Student: The target is an OTU domain-containing protein from Acidobacteriota: MRSFDHDPIAVGKPNWLPLEMLLAPSECEDYMYMGRAGDIELYKHRWTRRYLNISSDGRCFYRLANGTYIEISRDEAIRHVSS

The starting minibinder is: SERELREFARRELDEDNPQNREILRWLRDGLGGDGSAAAREEALDFLRSLARQQAAWVRERAAA

A model of the two together, with the target as the first chain:
């Protein structure tokens, strides 16, 4: 019965902490806060335009086309957003 | 203006990316003619947040 439209994007006060825990301050400057899906903060890289999706506990996620977030390693997430 | 915000979103959100397409769909649903006033205002607030972040980023780079 559950819809596959997952947590809707919410726009509130930006939460930069997950990104700051992952990256150096200078690297954080190149991201735009795009909101949150459930517990996952969405950060878009300004140059590559790819996303770094990070939960409040620091786990990284890749969003599939069907709306599901799958956990990936930090290195995989960084490689994705950098490529 | 709303038109300027929409044009800004098109520049920032490449439709090749599925995550961007979801955001764009969410925006179109909120800004569509049959959306509620609350949904419309939420979508506009999202666009305003993005525009503010871009302006701040440009200002910071110009200052550096």
């Amino acid at each position: 019965m559950r819809s596959f439209d997952h947590d809707p994007i919410a726009v509130g006060k930006p939460n930069w902490l997950p990104l700051e825990m992952l990256l150096a301050p200078s690297e954080c400057e190149d991201y735009m806060y795009m909101g949150r899906a459930g517990d996952i903060e969405l950060y878009k890289h300004r140059w590559t335009r790819r996303y770094l999706n990070i939960s409040s506990d620091g786990r990284c996620f890749y969003r599939l086309a069907n709306g599901t977030y799958i956990e990936i390693s930090r290195d995989e997430a960084i490689r994705h957003v950098s490529s | 203006s709303e038109r300027e915000l929409r044009e800004f979103a098109r520049r920032e959100l490449d439709e090749d990316n599925p995550q961007n397409r979801e955001i764009l769909r969410w925006l179109r649903d909120g800004l569509g003619g049959d959306g509620s006033a609350a949904a419309r205002e939420e979508a506009l607030d999202f666009l305003r947040s993005l525009a503010r972040q871009q302006a701040a980023w440009v200002r910071e780079r110009a200052a550096a």

Tutor: All structures and binding changes here are a model's predictions, not measurements.

Student: Which binds more strongly, the start or a design mutating asparagine 20 to aspartate?

Tutor: The new design is predicted to be stronger and becomes the reference, on which further mutations build. In helix 2, Asp20 keeps the hydrogen bond to target Tyr51 and adds a salt bridge to target Lys44, while binder Glu12 switches its bridge from Lys44 to target Arg49. Pairing both positive charges probably helps.

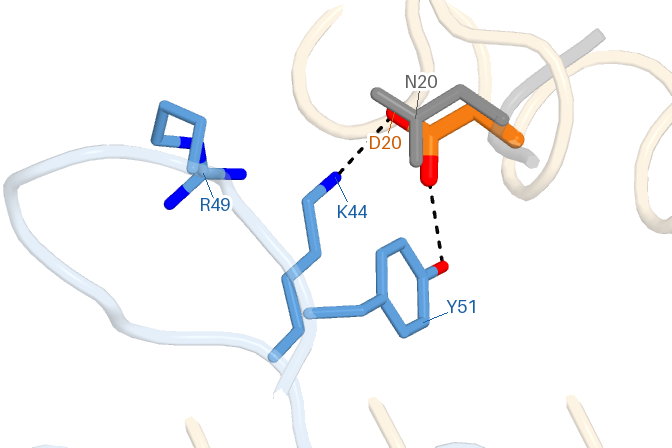
Asparagine 20 (gray) to aspartate (orange), with target Lys44, Arg49 and Tyr51 (blue). Only one of the repeated predictions is pictured each time, with dashes for its possible hydrogen bonds; the text goes by what most predictions agree on, which may be fewer bonds.

Student: Does tryptophan 57 to glutamine improve binding?

Tutor: No, the prediction is a regression. Trp57, in helix 3, rests against target Arg46 and Trp47. Glutamine reaches only Arg46, and binder Leu50 loses target Met32, suggesting that the broad ring helps seat this helix.

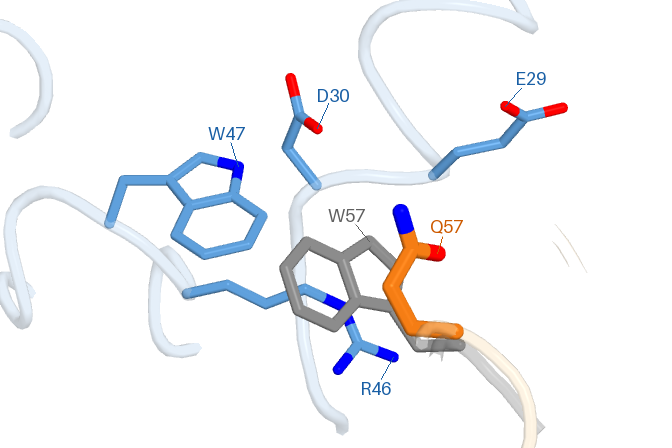
Tryptophan 57 to glutamine, with target Arg46 and Trp47.

Student: After leucine 13 to alanine, is binding more or less avid?

Tutor: Far less avid, the model predicts. Leu13, in a loop, only grazes target Met34 and Lys44, and the alanine design cannot be placed reliably, so contacts don't explain the loss. Perhaps leucine supports the binder's own fold.

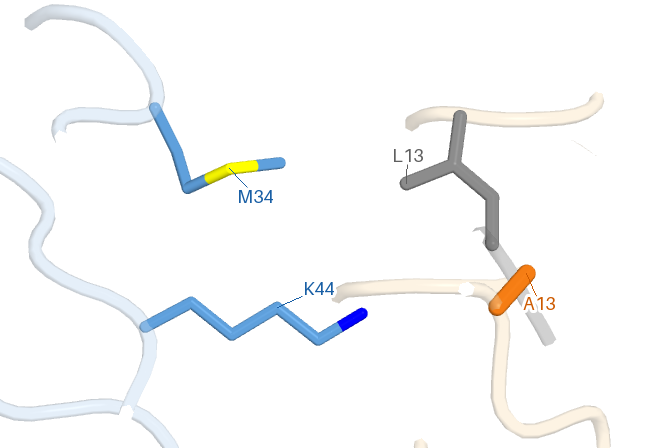
Leucine 13 to alanine, with target Met34 and Lys44.

Student: Is glutamate 12 to alanine favourable or unfavourable?

Tutor: Unfavourable, as modelled. This helix 1 position keeps its backbone hydrogen bond to target Lys44 but loses its salt bridge and backbone bond to target Arg49. New packing elsewhere apparently cannot compensate.

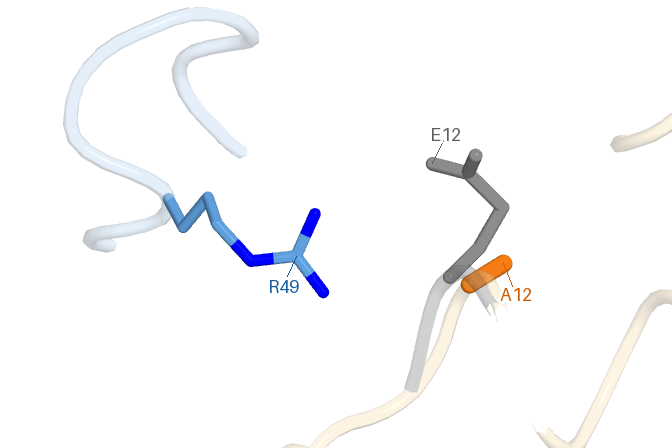
Glutamate 12 to alanine, with target Arg49.

Student: True or false: asparagine 17 to phenylalanine weakens binding.

Tutor: True, predicted binding weakens. The binder's loop residue Asn17 hydrogen-bonds to the backbone of target Arg49. Phenylalanine leans on that arginine instead, and binder Glu12 loses its links to it. Packing seems a poor substitute for this polar network.

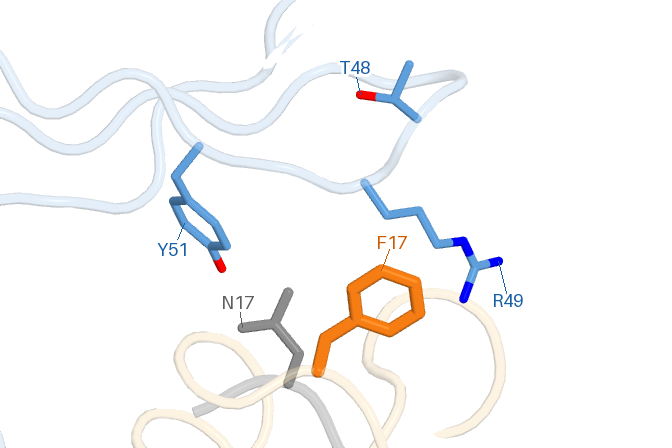
Asparagine 17 to phenylalanine, with target Arg49 and Tyr51.

Student: How does glutamine 19 to leucine rank against the reference?

Tutor: The reference is predicted to bind more strongly. Either helix 2 residue lies against target Tyr51 and Arg63, but only glutamine's amide can hydrogen-bond to target Asn53. That loss probably matters, as may binder Asn17 releasing target Arg49.

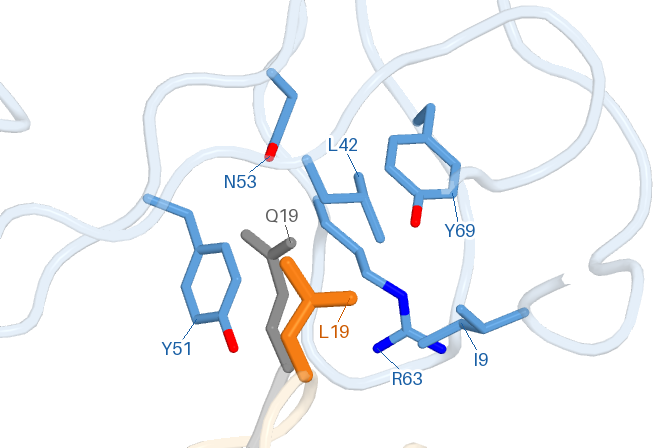
Glutamine 19 to leucine, with target Tyr51, Asn53 and Arg63.

Student: Is glutamate 60 to arginine an improvement?

Tutor: Yes, a predicted improvement, and this becomes the reference. Glu60, in helix 3, has no lasting target contact, whereas arginine reaches the backbone of target Glu29. That hydrogen bond seems to outweigh the like charge of target Arg46 nearby.

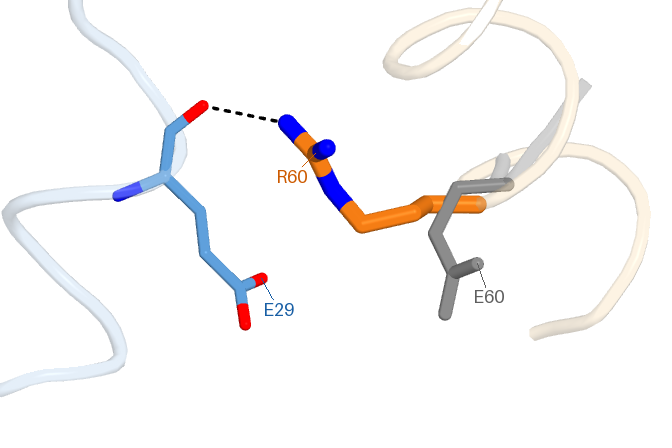
Glutamate 60 to arginine, with target Glu29.

Student: Does aspartate 20 to methionine tighten or loosen binding?

Tutor: It greatly loosens modelled binding. Methionine touches target Lys44 but forms neither the salt bridge to it nor the hydrogen bond to target Tyr51, and binder Asn17 lets go of target Arg49. Taken with asparagine, this suggests the site rewards both hydrogen bonding and negative charge.

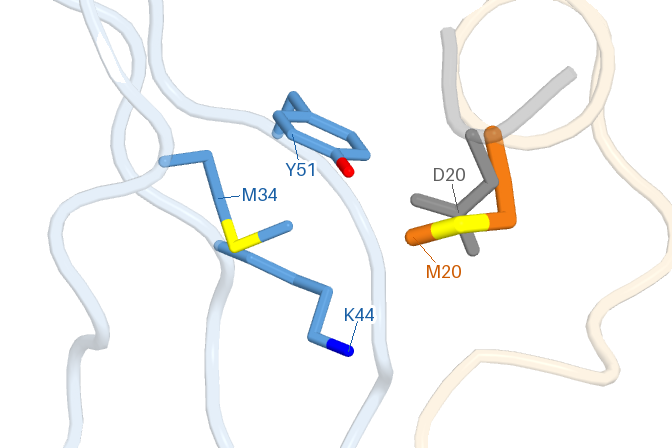
Aspartate 20 to methionine, with target Lys44 and Tyr51.

Student: Does phenylalanine 46 to tyrosine help or hurt?

Tutor: It helps predicted binding and is carried into the reference. This helix 3 ring still covers target Val11 and Met34, now also meets target Ile9, and hydrogen-bonds to the Met34 backbone. The hydroxyl plausibly anchors a ring already suited to this hydrophobic patch.

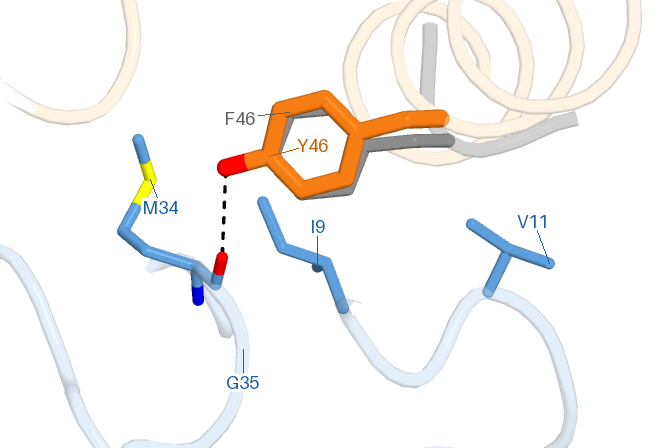
Phenylalanine 46 to tyrosine, with target Ile9, Val11 and Met34.

Student: True or false: glutamine 53 to tyrosine makes a weaker binder.

Tutor: True, far weaker in the prediction. Gln53, in helix 3, nestles against target Met32 and Tyr33, hydrogen-bonds to the Tyr33 backbone, and bonds through its own backbone to target Arg46. Tyrosine, perhaps too bulky, trades all this for contact with target Pro14. Binder Leu50 and Arg60 also lose target Met32 and Glu29, respectively.

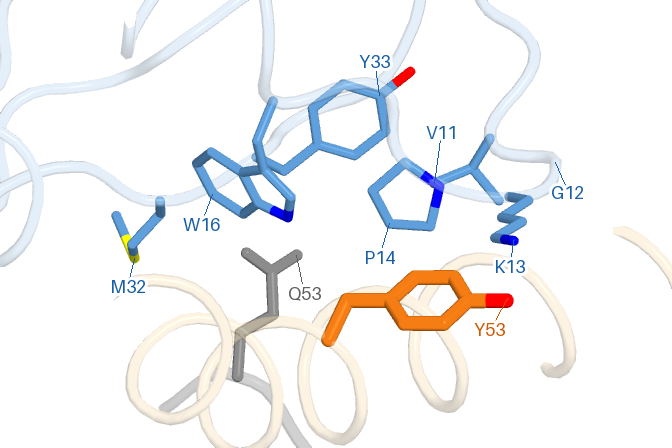
Glutamine 53 to tyrosine, with target Pro14, Met32 and Tyr33.

Student: Which is stronger, glutamine 53 to valine or the reference?

Tutor: The reference, by a wide computed margin. Valine also exchanges glutamine's contacts for target Pro14, and the binder shifts, bringing its Trp26 against target Arg2 and Phe4. Since large and small replacements both suffer, glutamine's reach and hydrogen bonding probably matter more than size alone.

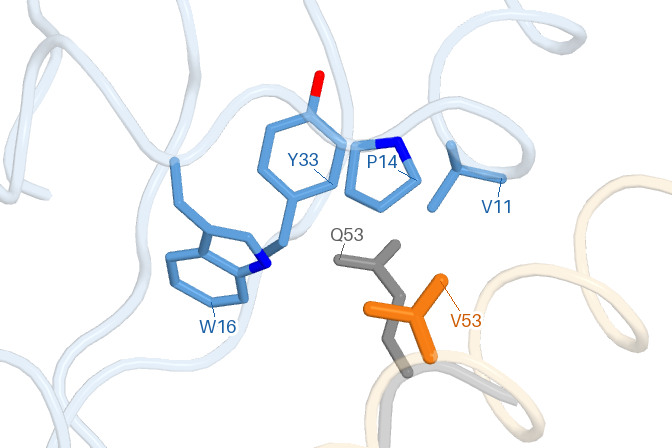
Glutamine 53 to valine, the old binder laid onto the new pose, with target Pro14 and Tyr33.

Student: Does arginine 61 to lysine improve binding?

Tutor: No, predicted binding is neither better nor worse, so Arg61 stays. Near the end of helix 3, packing against target Trp47 gives way to a salt bridge with target Asp30, apparently an even trade.

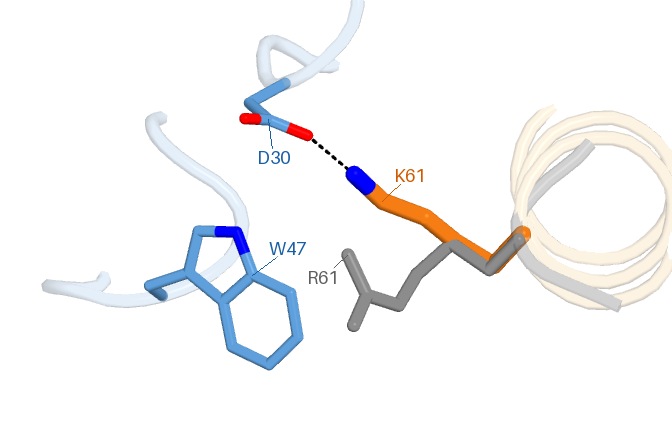
Arginine 61 to lysine, with target Asp30 and Trp47.

Student: After tryptophan 26 to tyrosine, is the target held more or less avidly?

Tutor: Less avidly, according to the model. Trp26, in helix 2, touches target Ile9, while tyrosine finds no stable partner. Losing that hydrophobic contact is the likely cost.

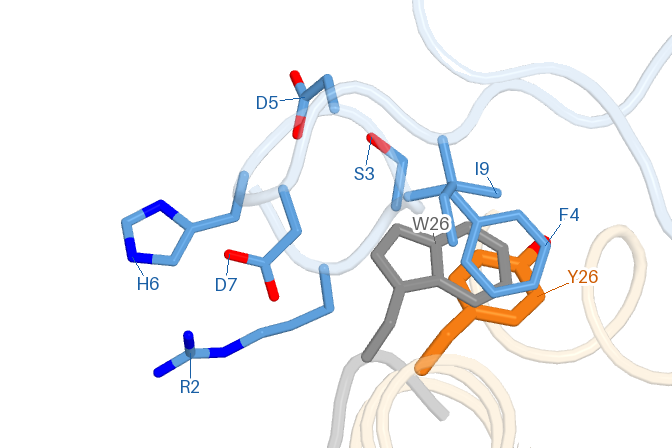
Tryptophan 26 to tyrosine, with target Phe4 and Ile9.

Student: And is tryptophan 26 to isoleucine favourable or unfavourable?

Tutor: Neither; it is predicted to be neutral, and Trp26 stays. Isoleucine keeps target Ile9 and adds target Pro8. Reaching Ile9 therefore seems more important than being aromatic.

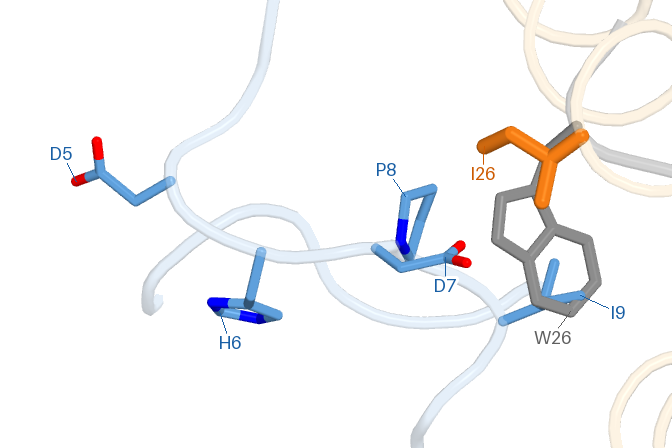
Tryptophan 26 to isoleucine, with target Pro8 and Ile9.

Student: True or false: serine 49 to tyrosine weakens binding.

Tutor: False; computed binding hardly moves, and the reference stands. Ser49, in helix 3, only brushes target Val11. Tyrosine sits against it, but binder Ile23 and Tyr46 lose their packing with target Met34, possibly cancelling the gain.

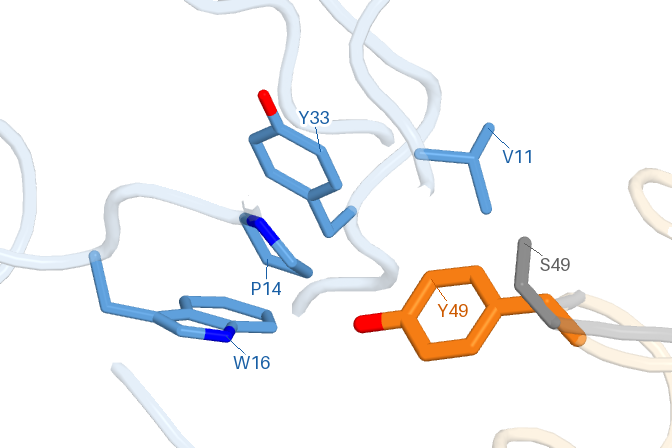
Serine 49 to tyrosine, with target Val11 and Pro14.

Student: How does tyrosine 46 to valine compare with the reference?

Tutor: The reference is expected to bind far more strongly. Valine retains target Val11 but loses target Ile9 and Met34, including the backbone hydrogen bond. It is presumably too short to span the patch as either ring does.

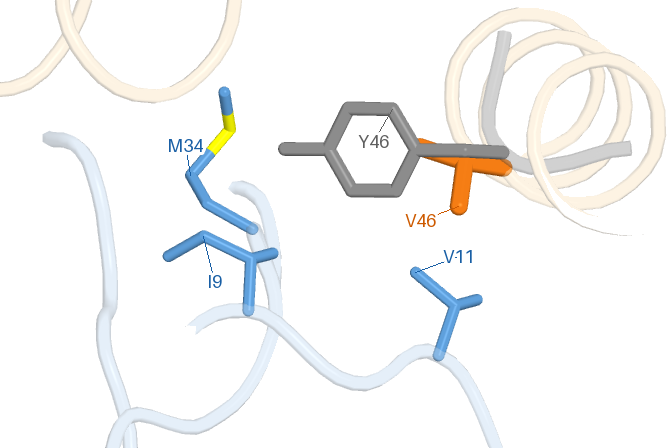
Tyrosine 46 to valine, with target Ile9, Val11 and Met34.

Student: Is tryptophan 57 to methionine an improvement?

Tutor: No, a predicted step back. Methionine lies along target Asp30, Met32 and Arg46, but lacks tryptophan's hydrogen bond to Asp30 and its contact with target Trp47. Glutamine also loses Trp47, which points to the value of the large ring.

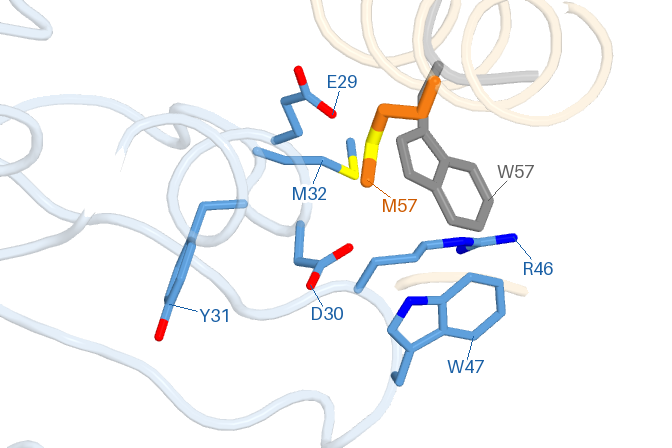
Tryptophan 57 to methionine, with target Asp30, Met32, Arg46 and Trp47.

Student: Which design is best overall?

Tutor: The one combining asparagine 20 to aspartate, glutamate 60 to arginine and phenylalanine 46 to tyrosine, predicted to bind far better than the start: SERELREFARRELDEDNPQDREILRWLRDGLGGDGSAAAREEALDYLRSLARQQAAWVRRRAAA

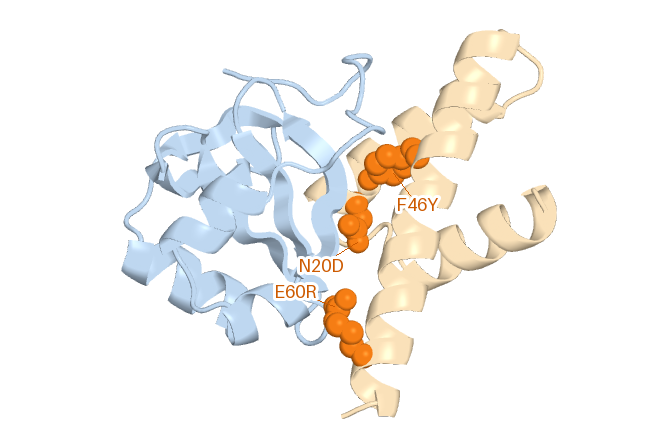
The final complex, target pale blue and binder pale orange, with side chains that differ from the start as orange spheres.

Student: So what does this target want from a binder?

Tutor: The predictions favour acidic residues at binder positions 12 and 20, facing target Arg49 and Lys44, supported by hydrogen-bonding amides at binder positions 17 and 19. Along helix 3, they favour side chains that both pack and hydrogen-bond: Tyr46 over target Ile9, Val11 and Met34, Gln53 at target Tyr33, and Trp57 by target Asp30 and Trp47. Binder Arg60 adds a bond to the target's backbone, and position 26 seems to need a hydrophobic group reaching target Ile9.

Binder positions 49 and 61 tolerate the mutations tried. The largest predicted losses, and so the changes to avoid, come from replacing binder Gln53, making Asp20 nonpolar, or shrinking Tyr46 or Leu13, even though that leucine scarcely meets the target.